# Shaping a nanobody against a Paracoccus LprI domain protein

The starting design was a 124-residue nanobody set against a helical surface of the lysozyme inhibitor LprI N-terminal domain-containing protein from Paracoccus sp. SM22M-07. All structures here were predicted by computer, and each effect was computed at the modelled interface rather than measured.

Target sequence: MLPMLVKPALSQVQCPLPSMAECAIAFGTFSSQMSIDYCVSYLDHEYRNSIIEYVQCVDVDPSLSNAQKDRDTQYAISVYNQSIELFACRLRGDPIC

Starting nanobody: QVQLQESGGGLVQPGGSLRLSCAASGRTVSYYAAGWFRQAPGKGREFVASIILDDGSTDYTDSVKGRFTISRDNAKNTMYLQMNNLKPEDTATYYCARGLLRSLGNDADFYDHWGQGTQVTVSS

Folding the sequences together gives this model.
Amino acid sequence: MLPMLVKPALSQVQCPLPSMAECAIAFGTFSSQMSIDYCVSYLDHEYRNSIIEYVQCVDVDPSLSNAQKDRDTQYAISVYNQSIELFACRLRGDPIC
Amino acid sequence: QVQLQESGGGLVQPGGSLRLSCAASGRTVSYYAAGWFRQAPGKGREFVASIILDDGSTDYTDSVKGRFTISRDNAKNTMYLQMNNLKPEDTATYYCARGLLRSLGNDADFYDHWGQGTQVTVSS
């Protein structure tokens, strides 16, 4: 009766997916070296850890099949990797990321 | 969920060569990076080499550049470390590791799964 939430094979019941990293997806150039250093640290530590915690949560969810776990895990990995790519794009100053 | 198994360690004379292998098995999720670390007695774990599994890009710690080569065979899900011109200071337990996520550096904290280690001893 409680169906898996649509989007897709994500485990929305117990393991909420973290949002994309705000410091990576913000518009405009970085305002200072300090804001760049913060975003590097955040992406490599706090944000990275939140994605790993989500993946670990998905891995132990008894309501998910192994295939569902793999898809949800791969989606979380792609969200993280896209945040890294957007950070790099923003750092380069490209007009469109 | 990935299991990593190292092989190829042993005893070798200075100037000699060894090839370490790290076979990965387990779940189908694609890993971003693979790496080798080493730990000598009384020291912390030190980065040796890394490879980005998708595009083959590599990085090395300075003390092994020109002597060690990391490579991978994606069809066999195996990574290698070719170690040439070995020196006594290369003596250590070598660990392979896999990282799920992109990283902005080579810190061991960015690797999520580790092998058990294989001993390399370079006797002088």

Numbering runs sequentially along each chain, without an antibody scheme. In CDR1, the nanobody's R27 formed salt bridges with target D59 and D70, while T28 and V29 also met D70. In CDR3, L100, L101, R102 and L104 lay along a largely hydrophobic stretch that included target I51, I52, I77, Y80 and I84. Nearby, the nanobody's F110 and D112 both engaged target R48.

## The hydrophobic stretch and the CDR1 edge

The first design carried L101->Y in CDR3, and the predicted effect was negative. Leucine had nestled among target R48, I51, I52, I77 and Y80, whereas the tyrosine version could not be placed reliably. A larger, rigid ring may not fit that space.

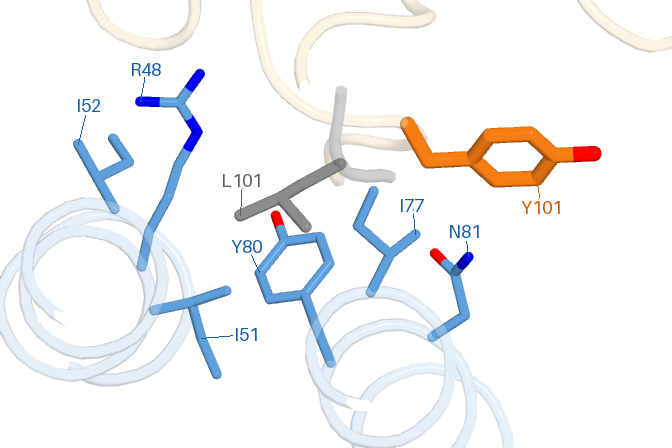
L101->Y among target R48, I51, I52, I77 and Y80, with the old side chain gray, the new one orange and target residues blue. These views use one predicted model apiece and draw its polar contacts as dashes; some don't hold up in repeat predictions, and the text doesn't count them.

In CDR1, S30->M also had a negative predicted effect. Serine had only grazed target Q74, and with methionine the docking became uncertain. So slight a contact does little to explain the loss.

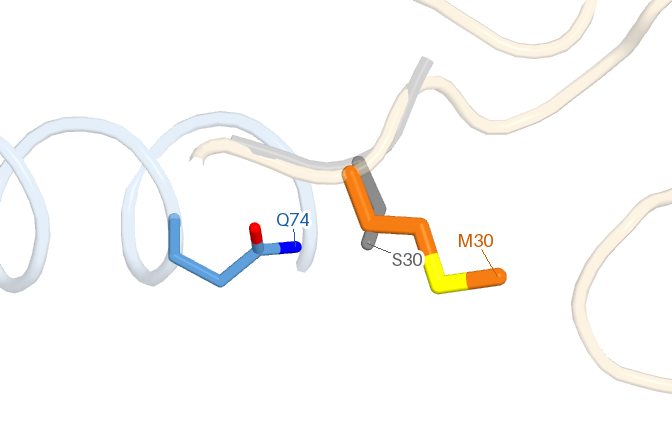
S30->M beside target Q74.

## Around target R48

The predicted effect of D112->N, in CDR3, was negative. The mutation kept roughly the same shape but removed the charge that paired with target R48, and no dependable complex emerged. That salt bridge probably helped hold the starting arrangement.

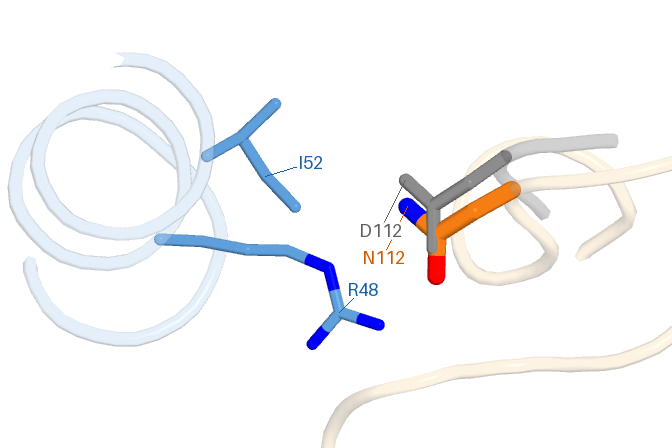
D112->N near target R48 and I52.

F110->Y, in the same loop, had a positive predicted effect. Tyrosine kept phenylalanine's packing against target D44 and R48 and its backbone hydrogen bond to R48, while adding a hydrogen bond to D44. A hydroxyl is a natural partner for a carboxylate, which likely explains the gain. Other contacts shifted too: the nanobody's L100 reached target I52, and its R102 lost touch with target I84. This design became the current lead.

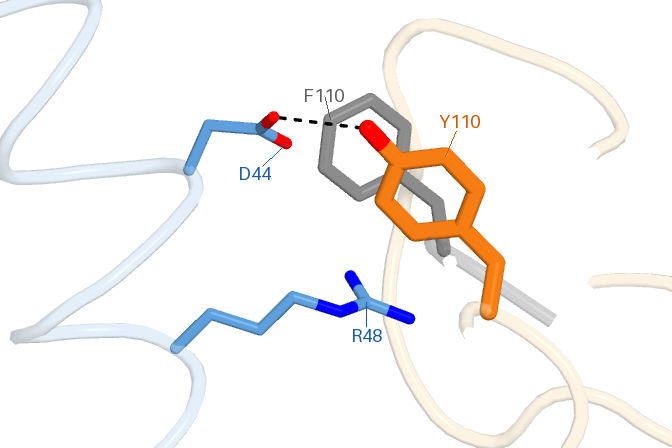
F110->Y against target D44 and R48.

## Across CDR1 and CDR3

The next design combined S30->N, L100->Y and R102->W, and the predicted effect was strongly positive. Where serine had brushed the surface, N30 hydrogen-bonded to the backbone of target D70 and packed against T73, Q74 and I77. Y100 covered the same target residues as leucine had: I52, V55, T73 and I77. W102 kept the backbone hydrogen bonds to target R48 and Y80 and added packing on I84.

Broad rings plausibly suit this greasy surface, and a short amide its polar edge, but no single mutation can take the credit. The nanobody's T28 lost its hydrogen bonds to target D70 along the way. All three mutations were carried forward.

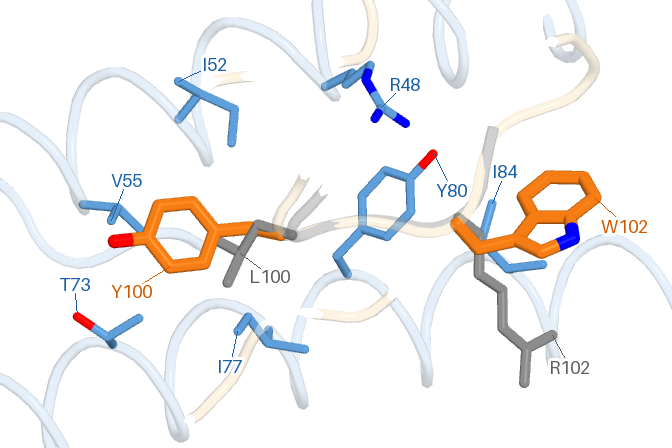
L100->Y and R102->W along target R48, I52, V55, T73, I77, Y80 and I84.

Together, R27->K, Y100->L and L101->R had a strongly negative predicted effect. The current lead used R27 to bridge target D59 and D70, and Y100 and L101 to cover the hydrophobic stretch; the variant had no trustworthy placement. Putting a charge among isoleucines at 101 is a plausible cause, though the mutations cannot be separated.

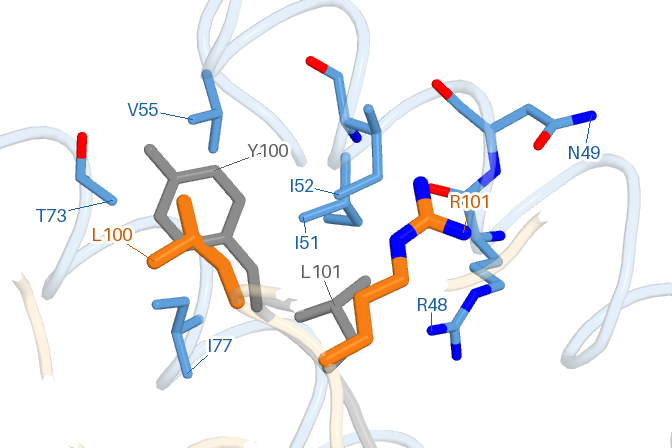
L101->R and Y100->L, laid onto the earlier design's pose, near target R48, I51, I52, V55 and I77.

With S103->K in CDR3, the predicted effect was again strongly negative. Serine had sat just within reach of target R48, and lysine made no lasting contact. Repulsion from that arginine or a disturbed loop could be responsible, but the contacts do not settle it.

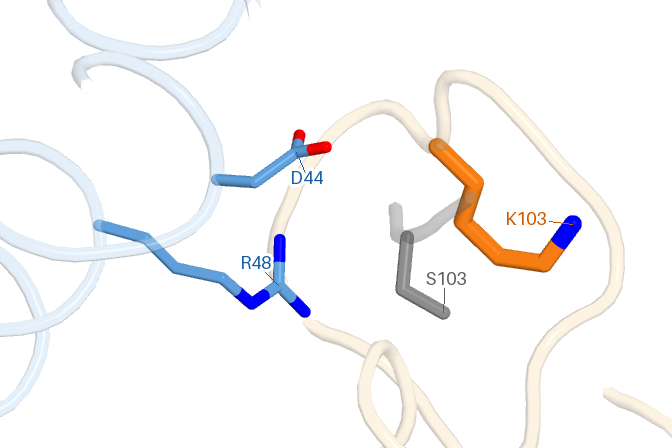
S103->K near target D44 and R48.

Back in CDR1, V29->A produced a positive predicted effect. Valine had packed against target D70, which alanine hardly reached. No new contact accounts for the gain, although less hydrophobic bulk beside a carboxylate may be favorable. This design took over as the current lead.

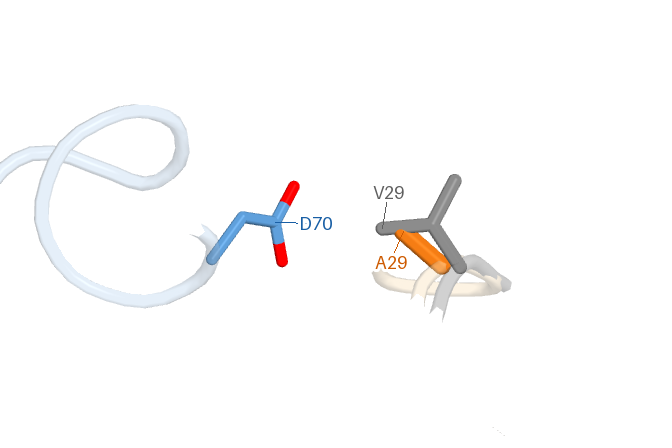
V29->A beside target D70.

## Facing target D44, R48 and Y80

A design with S103->D, Y110->R and D112->T had a large negative predicted effect. S103 and D112 had made only glancing contacts, the latter now with target I52 rather than R48. Y110, however, had gripped target D44 and R48. The variant found no convincing position, perhaps because an arginine replaced that ring next to the target's own arginine, though any of the mutations could have contributed.

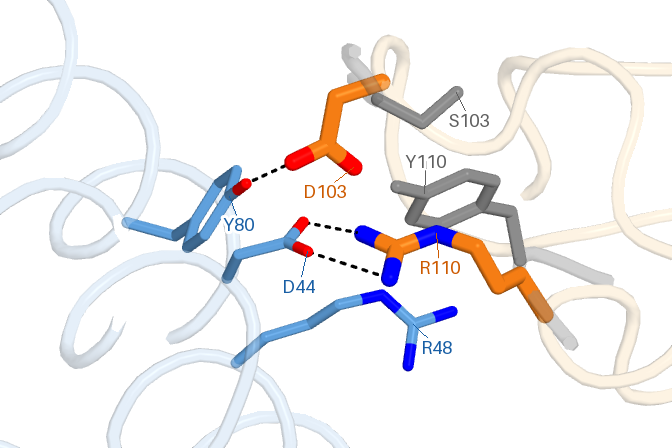
Y110->R and S103->D near target D44, R48 and Y80.

For A29->V, S103->F and Y110->H combined, the predicted effect was sharply negative as well. These restored bulk near target D70, enlarged the small residue near R48 and shortened the ring that reached D44. The resulting complex was too uncertain to read, and the blame cannot be divided.

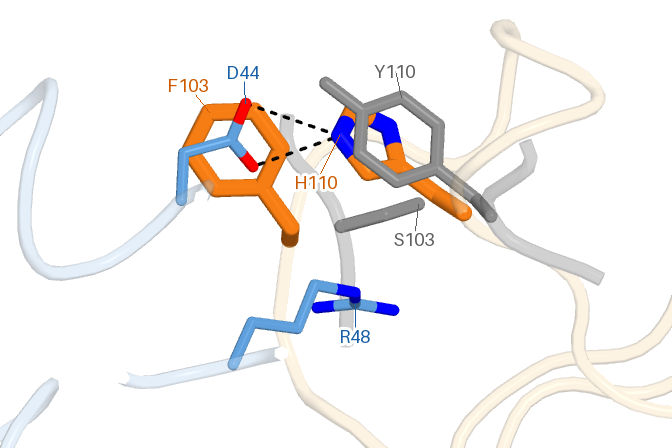
Y110->H and S103->F near target D44 and R48.

L101->A on its own had a strongly negative predicted effect. Alanine kept the backbone hydrogen bond to target R48 and still touched R48 and Y80, but no longer reached I51, I52 or I77. The nanobody's N30 also lost its packing on I77. Leucine's value therefore seems to lie in filling the space between those isoleucines.

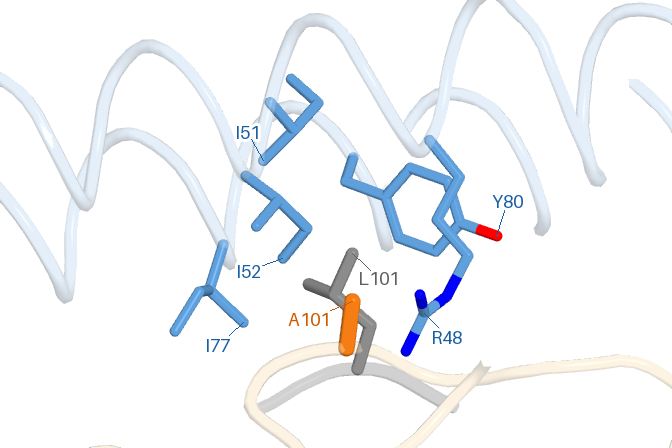
L101->A among target R48, I51, I52, I77 and Y80.

## The rim of the interface

The predicted effect of N106->Y in CDR3 was negative. Neither residue made steady contact with the target, and the only gain was a hydrogen bond from the nanobody's framework Q1 to target D59. The contacts leave this result unexplained.

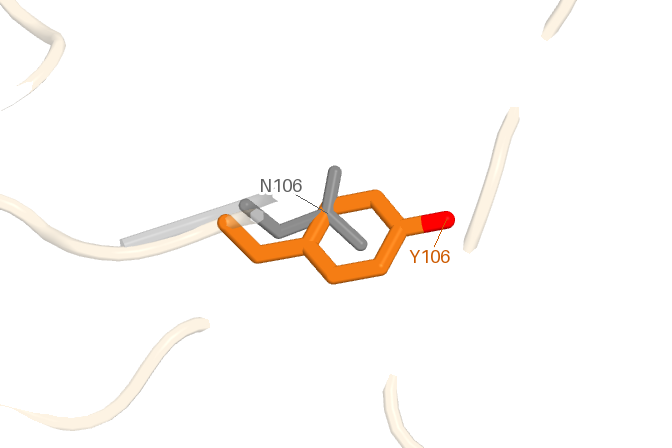
N106->Y, with no target residue close enough to draw.

In CDR2, D54->S was neutral in its predicted effect. Both aspartate and serine stayed clear of the target, so there was no direct interaction to gain or lose.

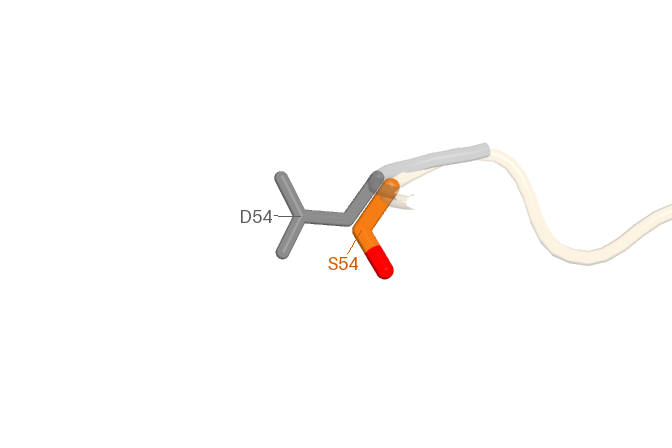
D54->S, with no target residue near enough to show.

G99->R in CDR3 had essentially no predicted effect. Glycine had no stable contact, and arginine merely skimmed target R48. The nanobody's L104 gained a backbone hydrogen bond to target D44 while its W102 lost one to R48, changes that may have offset each other.

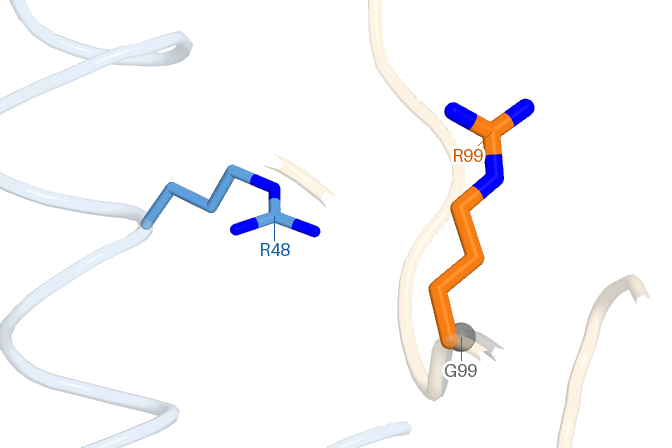
G99->R near target R48.

For D109->S, also in CDR3, the predicted effect was negligible. Neither side chain engaged the target consistently, suggesting that this charge mattered little. The current lead stayed as it was.

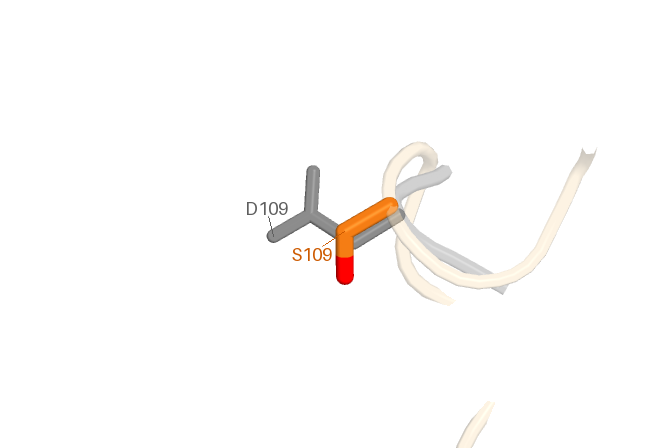
D109->S, with no target residue within drawing range.

## The acidic patch and the hydrophobic stretch

Making R27->E in CDR1 gave a strongly negative predicted effect. Arginine had paired with target D59 and D70 while resting against N66 and K69; with glutamate, the nanobody could not be docked with any certainty. Reversing the charge presumably turned attraction to those aspartates into repulsion.

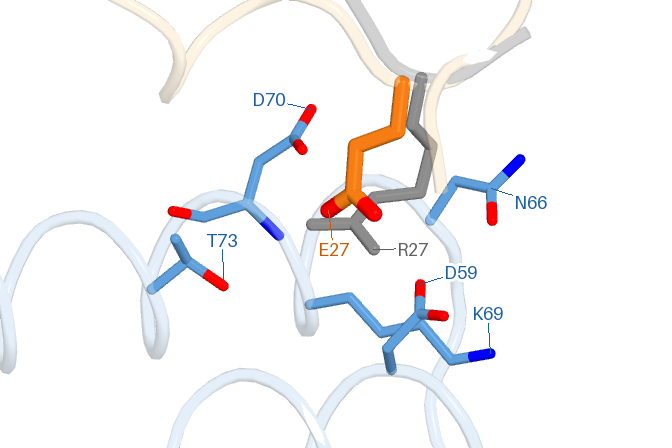
R27->E, laid onto the earlier design's pose, near target D59, N66, K69 and D70.

The predicted effect of L101->F was strongly negative. Phenylalanine is hydrophobic, yet it yielded no reliable complex in place of the leucine tucked among target I51, I52, I77 and Y80. Taken with tyrosine and alanine, this suggests a site selective for size and shape, where rings are too bulky and a methyl group too small.

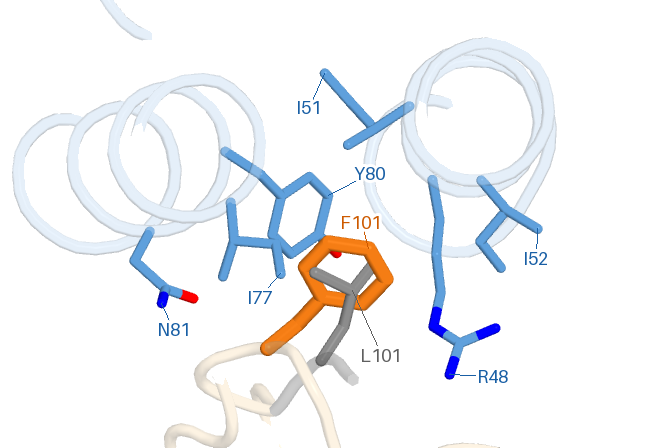
L101->F among target R48, I51, I52, I77 and Y80.

Y100->P brought a large negative predicted effect. Tyrosine had spread across target I52, V55, T73 and I77, and the proline version had no well-defined placement. Proline offers less surface than either tyrosine or leucine and restricts the backbone, which could also have displaced the neighboring L101.

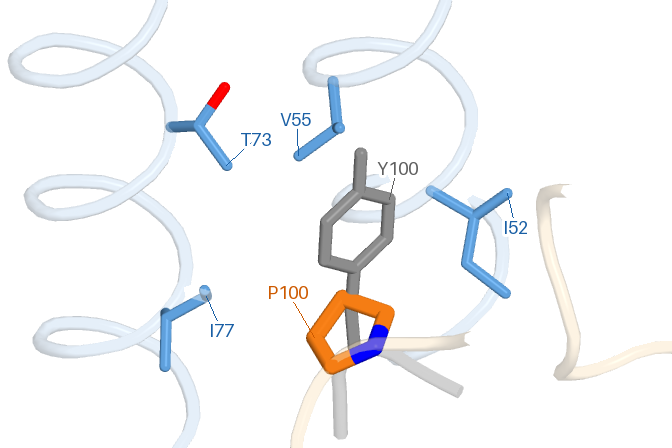
Y100->P near target I52, V55, T73 and I77.

## What this target wants

The best design overall carried V29->A, S30->N, L100->Y, R102->W and F110->Y. It was predicted to be far better than the start, and its interface was modelled with confidence.

Final nanobody: QVQLQESGGGLVQPGGSLRLSCAASGRTANYYAAGWFRQAPGKGREFVASIILDDGSTDYTDSVKGRFTISRDNAKNTMYLQMNNLKPEDTATYYCARGYLWSLGNDADYYDHWGQGTQVTVSS

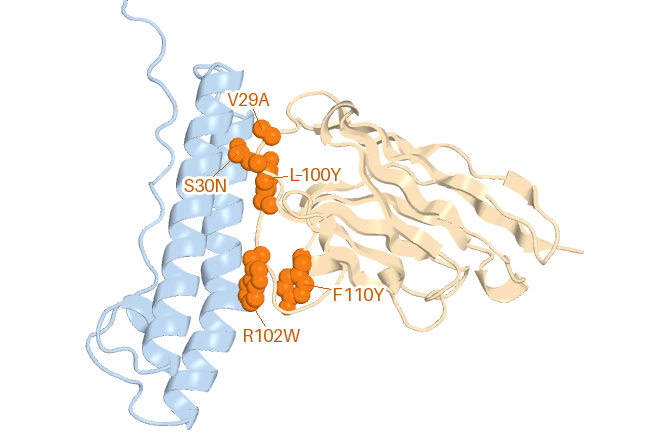
The final complex, with the target pale blue, the nanobody pale orange and side chains that differ from the start as orange spheres.

The predictions favor a hydrophobic CDR3 core centered on leucine at 101, fitted among target I51, I52, I77 and Y80. Tyrosine at 100 and tryptophan at 102 flank it, although their benefit appeared only jointly with asparagine at 30. Backbone hydrogen bonds from this loop hold target R48 and Y80. At 110, the predictions favor tyrosine, which both packs against R48 and hydrogen-bonds to target D44.

In CDR1, they favor arginine at 27 facing target D59 and D70, a small alanine at 29, and the short, polar asparagine at 30. The nanobody's positions 54, 99 and 109 tolerated the substitutions tried.

The predictions argue against an acid at 27, methionine at 30, proline at 100, and either rings or alanine at 101. They also favor leaving S103, N106 and D112 alone, even though these residues made little or no contact in the final complex.